User: What is the starting design, and how does it sit on its target?

Target, a Caudoviricetes virion structural protein: MAQTLQEKFIDLINTKNPGLNLTLADVTFGDPAPYTPSTEGDARNTVLTLTAKPESPGFRGSKEYHFTRFNLTHPNGEDAYSWAVTDVHEPWQDDAYALQQFNMNLPNDKPTLDDVTITRWTVPEEPNNLYVKIKLHDTLLKWWGSFVIQVEDVGKQQLMFATGELDGFN

Starting binder, an 85-residue minibinder: QDNPDYIPVTIEFESDDIDPSNFKIELKDGKFYLVSGDKEILLESEELKLAAKRKLDPGFNVLAMLSKLGENRYRLQLLIFQEVF

Backbone model:
Amino acid sequence: MAQTLQEKFIDLINTKNPGLNLTLADVTFGDPAPYTPSTEGDARNTVLTLTAKPESPGFRGSKEYHFTRFNLTHPNGEDAYSWAVTDVHEPWQDDAYALQQFNMNLPNDKPTLDDVTITRWTVPEEPNNLYVKIKLHDTLLKWWGSFVIQVEDVGKQQLMFATGELDGFN
Amino acid sequence: QDNPDYIPVTIEFESDDIDPSNFKIELKDGKFYLVSGDKEILLESEELKLAAKRKLDPGFNVLAMLSKLGENRYRLQLLIFQEVF
Repeated sequence: MAQTLQEKFIDLINTKNPGLNLTLADVTFGDPAPYTPSTEGDARNTVLTLTAKPESPGFRGSKEYHFTRFNLTHPNGEDAYSWAVTDVHEPWQDDAYALQQFNMNLPNDKPTLDDVTITRWTVPEEPNNLYVKIKLHDTLLKWWGSFVIQVEDVGKQQLMFATGELDGFN
Repeated sequence: QDNPDYIPVTIEFESDDIDPSNFKIELKDGKFYLVSGDKEILLESEELKLAAKRKLDPGFNVLAMLSKLGENRYRLQLLIFQEVF
């Protein structure tokens, strides 16, 4: 049975605090938020507050935890593509297909359709290209940002390259 | 921005038929492979040699996209993340 990200987060806390024996049932998770560490070189970029549940037999209060999430957004901006693939466009109109391509080689912790928002656009100057953007919801514990795939369908021919000089009709 | 969260790699190679929608990337004995069915293709680049030397323990996250460029030609694009969670 696979461990959830919240369960993994609790395990990290217990590893850093031997003997604490915190459980998932003891706490409510807040939402992850950006964090800027004060120490140079500290890669922790996320803060999350855990709050003890009233019914917890052993814990009370709240605590902020600092950790690192992976930002997938291309350095040139959230709409800049990170991958270019050559394929027909039709399967990429299916959100599950697009997500499966994104997830295919992740060993664990794969985002689900509920974890992402997938949008698409075309560019008139690029008639063979479909852009597929996978936006990772800001509430995820491991990932954030957006990931764009350019899908180029090279099977279509541009009419402007066909000859327009016909014979026959008078 | 230089973002240290991932290592980008692009490799073009020749192979008999590979399904671009069904493959895996594996690290074996310090070398990266593309695995599809019974096929196992050694992936070579300077970036991959550096990534393999890092011994991304407890493992690595990889995002991989395979494109068919022609009859026997493919392009593999990888983003390799160090596991931190």

Advisor: Binder residues Leu63, Met65, Gln77 and Leu79, on two strands, gather around the target's Trp83. The binder's Phe81 and Val84 meet target Phe70, and its Phe85 reaches target Leu12 and Lys142. All structures and outcomes here come from comparing computed models, and none is measured.

User: What do F81Y and F85E do in the first trial?

Advisor: The variant is a poorer predicted binder, so the start remains the working design. Binder Phe81 had rested against target Phe70 and Leu72, and Phe85 against Leu12 and Lys142. A hydroxyl and a charge may suit these largely nonpolar contacts badly, but the variant cannot be placed reliably enough to tell.

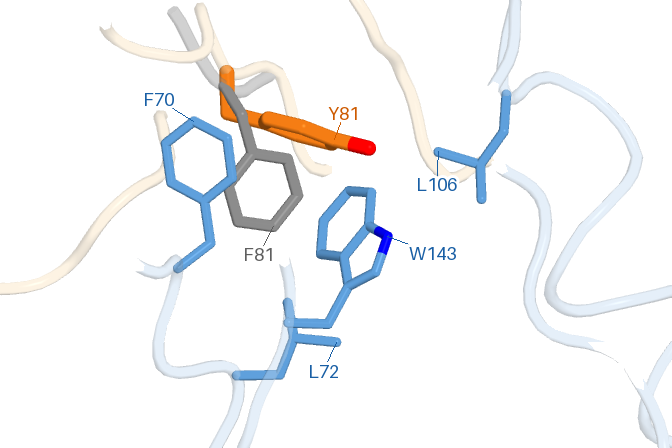
F81Y overlaid on the earlier pose, with the old side chain gray, the new one orange, and target Phe70, Leu72, Leu106 and Trp143 blue. In every panel, a dashed line is a polar contact in that particular model; the text counts only contacts that most of the models share.

User: What about K24E, M65F and L66P?

Advisor: Together they outperform the start by a wide margin in silico and become the working design. On the binder's fifth strand, Phe65 keeps target Trp83 and trades Val85 and Gln101 for Phe147 and Ile149, a hydrophobic setting suited to a ring. Pro66 gains a backbone hydrogen bond to target Thr86, as does binder Lys68, while position 24 stays peripheral. No replacement can be credited alone.

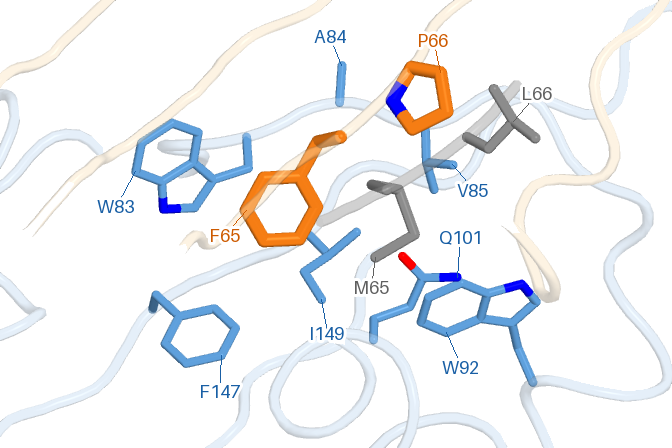
M65F and L66P near target Trp83, Val85, Phe147 and Ile149.

User: And N61Y alone?

Advisor: It is a better predicted binder and is carried forward. Binder Asn61 touched only target Leu106. Tyrosine also reaches Pro107, Lys142 and Trp143, and hydrogen-bonds to Asn108, Asp109 and Lys142. A ring with a polar tip seems to suit this mix of nonpolar and polar loop residues.

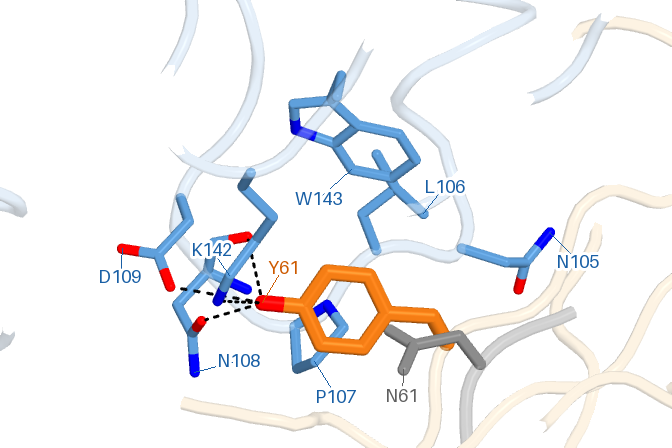
N61Y among target Leu106, Pro107, Asn108, Asp109, Lys142 and Trp143.

User: How do S21Q, K68S and Q77S fare?

Advisor: They underperform heavily in silico and are dropped. Binder loop position 21 exchanges contact with target Tyr97 for a hydrogen bond to Asp87, and nearby Pro20 loses Asp87. Binder Ser68 keeps its hold on target Thr86, while Ser77 still touches Trp83 but loses the bond to Ala84's backbone. The cost cannot be divided among them.

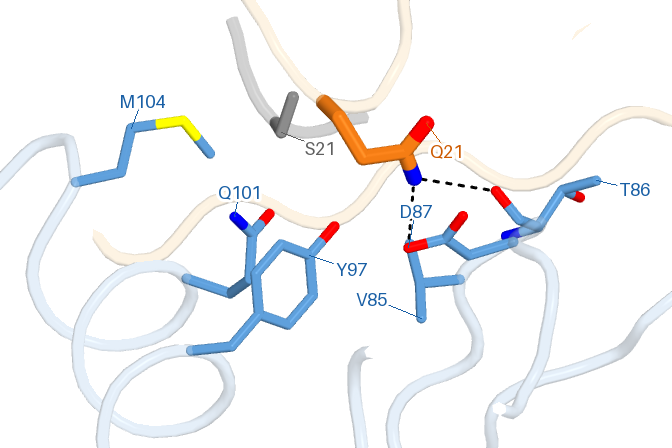
S21Q near target Asp87, Tyr97 and Gln101.

User: What happens with D5N and Q77R?

Advisor: This pair makes a better predicted binder, the new working design. Binder Asp5 only grazed target Phe70, whereas neutral Asn5 lies against Thr68 and bonds to Arg69's backbone. Binder Arg77 stays on target Trp83 without the Ala84 hydrogen bond, so that bond appears dispensable.

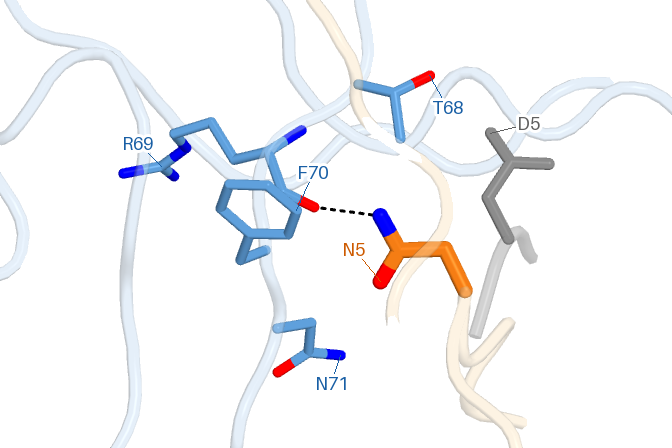
D5N beside target Thr68, Arg69 and Phe70.

User: What do D2E and Y6D do?

Advisor: The variant underperforms in silico and is set aside. Binder position 2 had little contact to lose. Tyr6, on the first strand, lay against target Tyr81 and hydrogen-bonded to it and to Thr73's backbone. The short, charged aspartate holds none of this, which probably explains the decline.

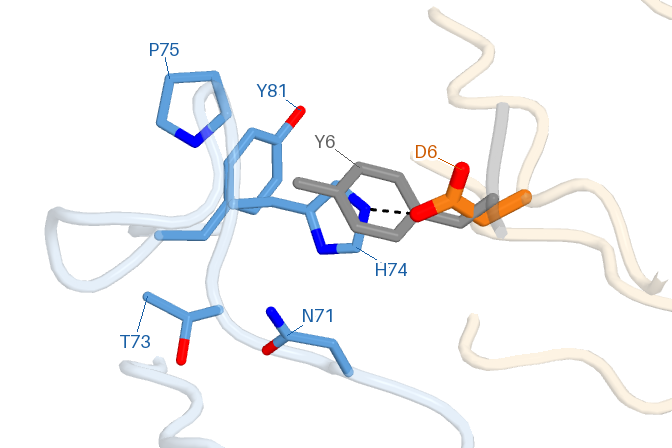
Y6D near target Thr73, Pro75 and Tyr81.

User: And D2V with Y61M?

Advisor: That is a poorer predicted binder, so the working design stands. Binder Val2 makes no lasting contact. Met61 still covers target Leu106 and Pro107 but cannot reproduce tyrosine's hydrogen bonds to Asn108, suggesting that nonpolar bulk is not enough here.

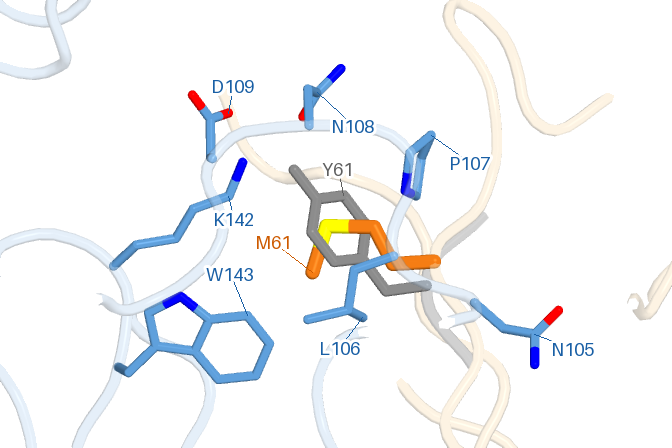
Y61M near target Leu106, Pro107, Asn108 and Trp143.

User: What if Y61M comes with V62L?

Advisor: The result is a much poorer predicted binder and is discarded. The binder shifts, Met61 touches only target Phe70 and Trp143, and position 62 loses its backbone bond to target Asn105. Since the previous methionine variant suffered less, Leu62 may add to the harm.

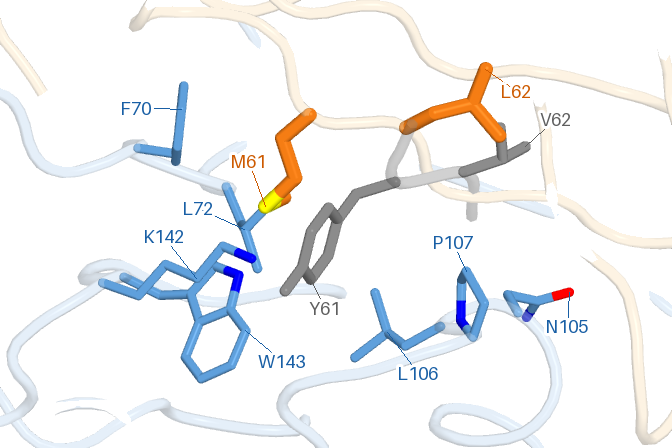
Y61M and V62L near target Phe70, Asn105 and Trp143.

User: How about E24V and V62T?

Advisor: In silico they underperform badly, and neither is kept. Binder position 24 still only brushes target Asn105, and Thr62 keeps the backbone bond to it. Elsewhere, binder Tyr6 loses its bond to target Tyr81 and Pro8 leaves Trp83, but the local contacts do not explain why.

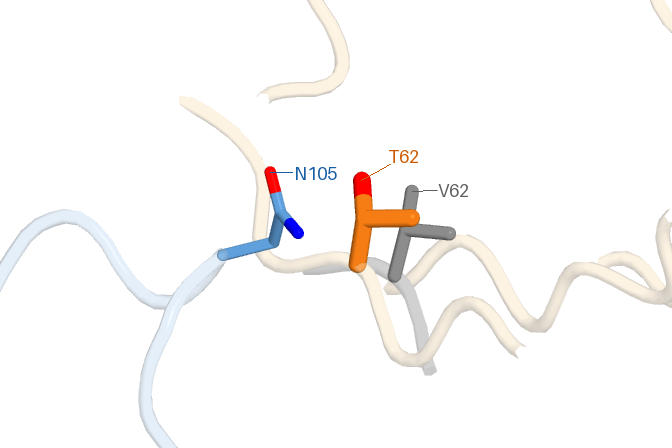
V62T beside target Asn105.

User: What does F65H do by itself?

Advisor: It gives a far poorer predicted binder, so Phe65 stays. The binder's histidine keeps target Trp83 and Val85 but loses Phe147 and Ile149. A smaller, polar ring apparently serves this hydrophobic patch poorly.

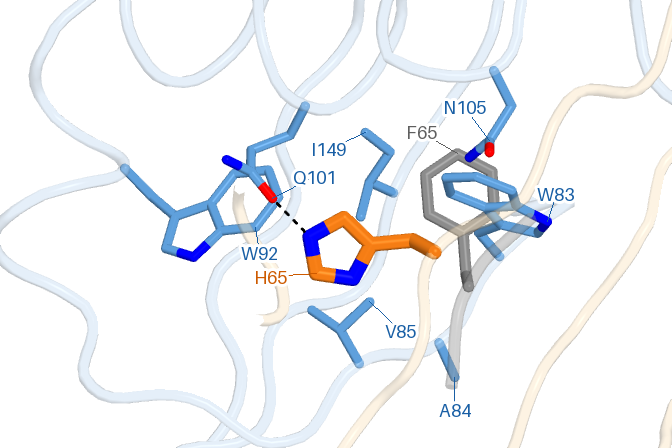
F65H near target Trp83, Val85 and Ile149.

User: And S21T with V84T?

Advisor: They outperform the working design in silico and replace it. Binder position 21, lately almost out of contact, now rests on target Asp87 and makes a backbone bond to Gln101. Binder Thr84 keeps target Thr68 and Phe70 and swaps Arg69 for Lys142. Small polar side chains plausibly suit both loop sites, though their shares are unknown.

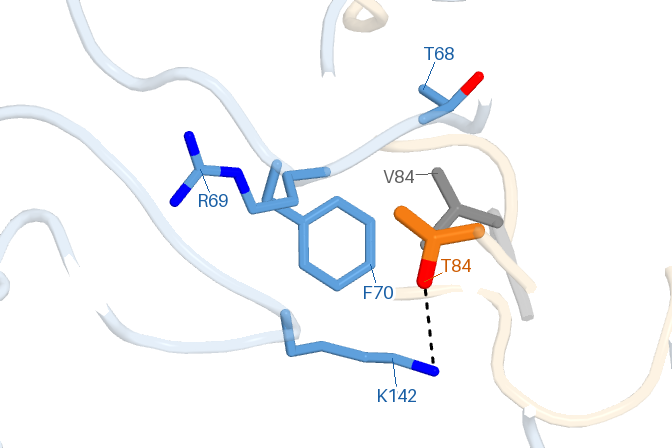
V84T near target Thr68, Arg69, Phe70 and Lys142.

User: What comes of D2E, R77L and L79F?

Advisor: This variant is a much poorer predicted binder and goes no further. The pose moves, and both replacements on the binder's sixth strand leave target Trp83: Leu77 for His74, Pro75 and Ser82, and Phe79 for Leu72. Binder Glu2 has no stable contact. The larger ring may not fit where Leu79 met target Tyr81, Trp83 and Phe147.

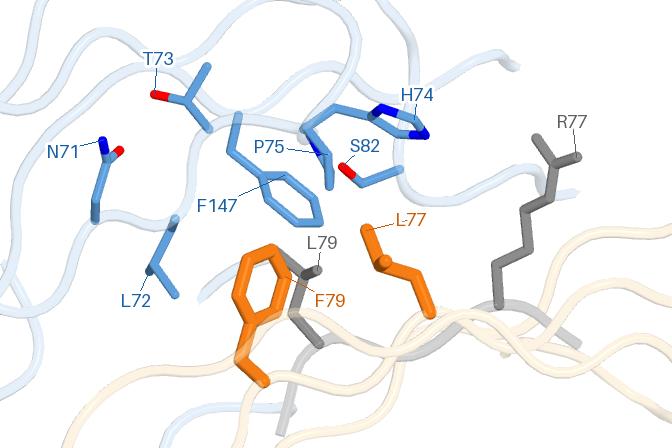
L79F and R77L near target Leu72, His74, Pro75 and Ser82.

User: What about Y6Q and L78M?

Advisor: The variant performs about equally in silico, and the working design is unchanged. Binder Gln6 gives up target Thr73 and Tyr81 but lies against Asn71 and bonds to its backbone. That may compensate in a way aspartate did not. Binder position 78 hardly meets target Trp83 in either form.

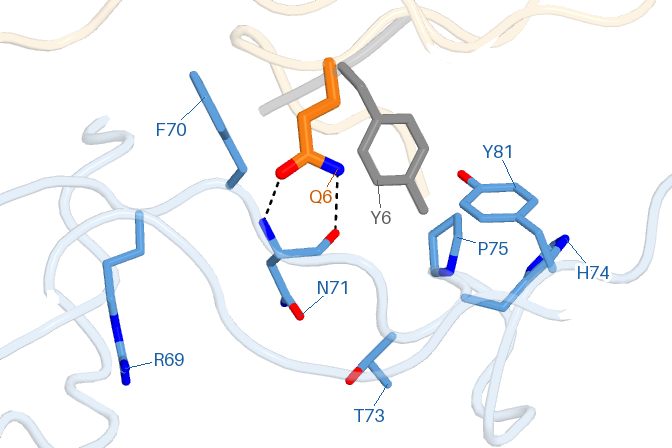
Y6Q near target Asn71, Thr73 and Tyr81.

User: How do Y61I and R77S compare?

Advisor: They make a poorer predicted binder and are not adopted. Binder Ser77 still touches target Trp83. Ile61 retains most of tyrosine's nonpolar contacts but loses the hydrogen bonds to target Asn108 and Asp109, a likely contributor.

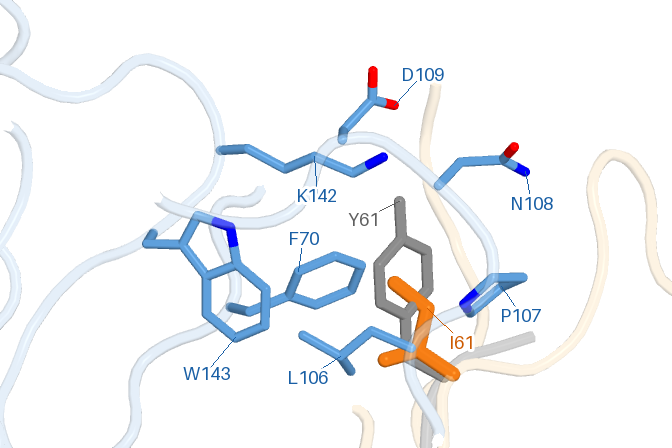
Y61I near target Phe70, Leu106, Asn108 and Asp109.

User: And Y61F, S67Y and T84Q?

Advisor: The trio underperforms sharply in silico and is rejected. Binder Phe61 keeps the ring but, lacking the hydroxyl, loses the same bonds. Binder Tyr67 adds target Val85 and a bond to Glu152, while Gln84 loses Lys142. This fits a role for the hydroxyl without isolating it.

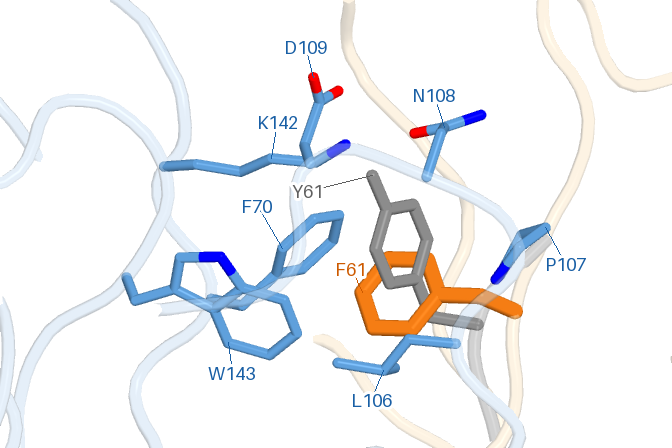
Y61F near target Pro107, Asn108, Asp109 and Trp143.

User: What do P4S, S67H and K68H give?

Advisor: They give a poorer predicted binder, leaving the working design in place. Binder position 4 stays marginal, His67 gains a bond to target Glu152, and His68 preserves the Thr86 contacts. Lost hydrogen bonds elsewhere, from binder Tyr6 and Tyr61 to the target's backbone, may outweigh that gain.

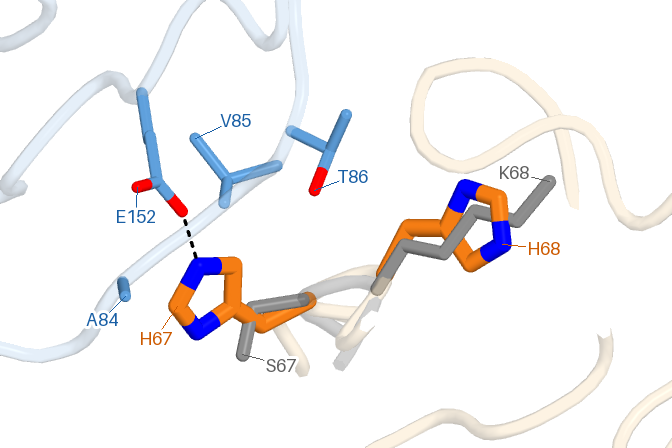
S67H and K68H near target Ala84, Thr86 and Glu152.

User: Which design is best overall?

Advisor: The one carrying D5N, S21T, K24E, N61Y, M65F, L66P, Q77R and V84T. It is a far better predicted binder than the start, with a confidently modelled interface.

Final sequence: QDNPNYIPVTIEFESDDIDPTNFEIELKDGKFYLVSGDKEILLESEELKLAAKRKLDPGFYVLAFPSKLGENRYRLRLLIFQETF

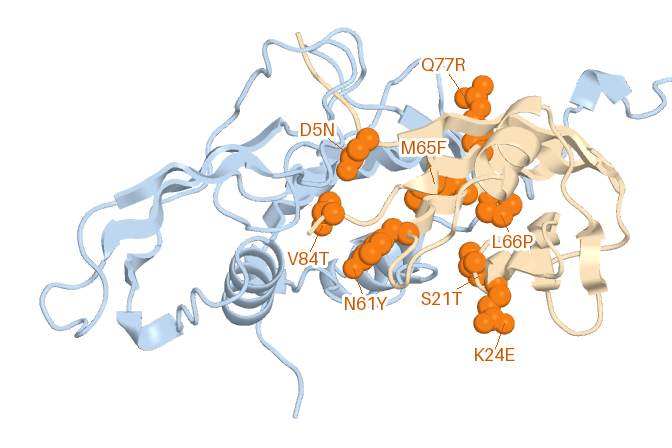
The final complex, target pale blue and binder pale orange, with side chains that differ from the start as orange spheres.

User: So what does this target want from a binder?

Advisor: The predictions favor a hydrophobic center with hydrogen bonds around it. The clearest evidence supports binder Phe65 against target Val85, Phe147 and Ile149, and binder Tyr61 packing into the target's Leu106 to Asp109 loop while bonding to it.

With less certainty, they favor binder Leu79 and Arg77 on target Trp83, phenylalanines at binder positions 81 and 85, and backbone bonds from binder Pro66 and Lys68 to target Thr86. The binder's edges suit neutral polar residues: Asn5, Thr21, Thr84, and tyrosine or glutamine at 6.

They disfavor histidine at binder position 65 and purely nonpolar replacements at 61. Acidic residues at 6 or 85, changes to Val62 and larger rings at 67 or 79 also appear only in poorer predicted binders, though always alongside other replacements.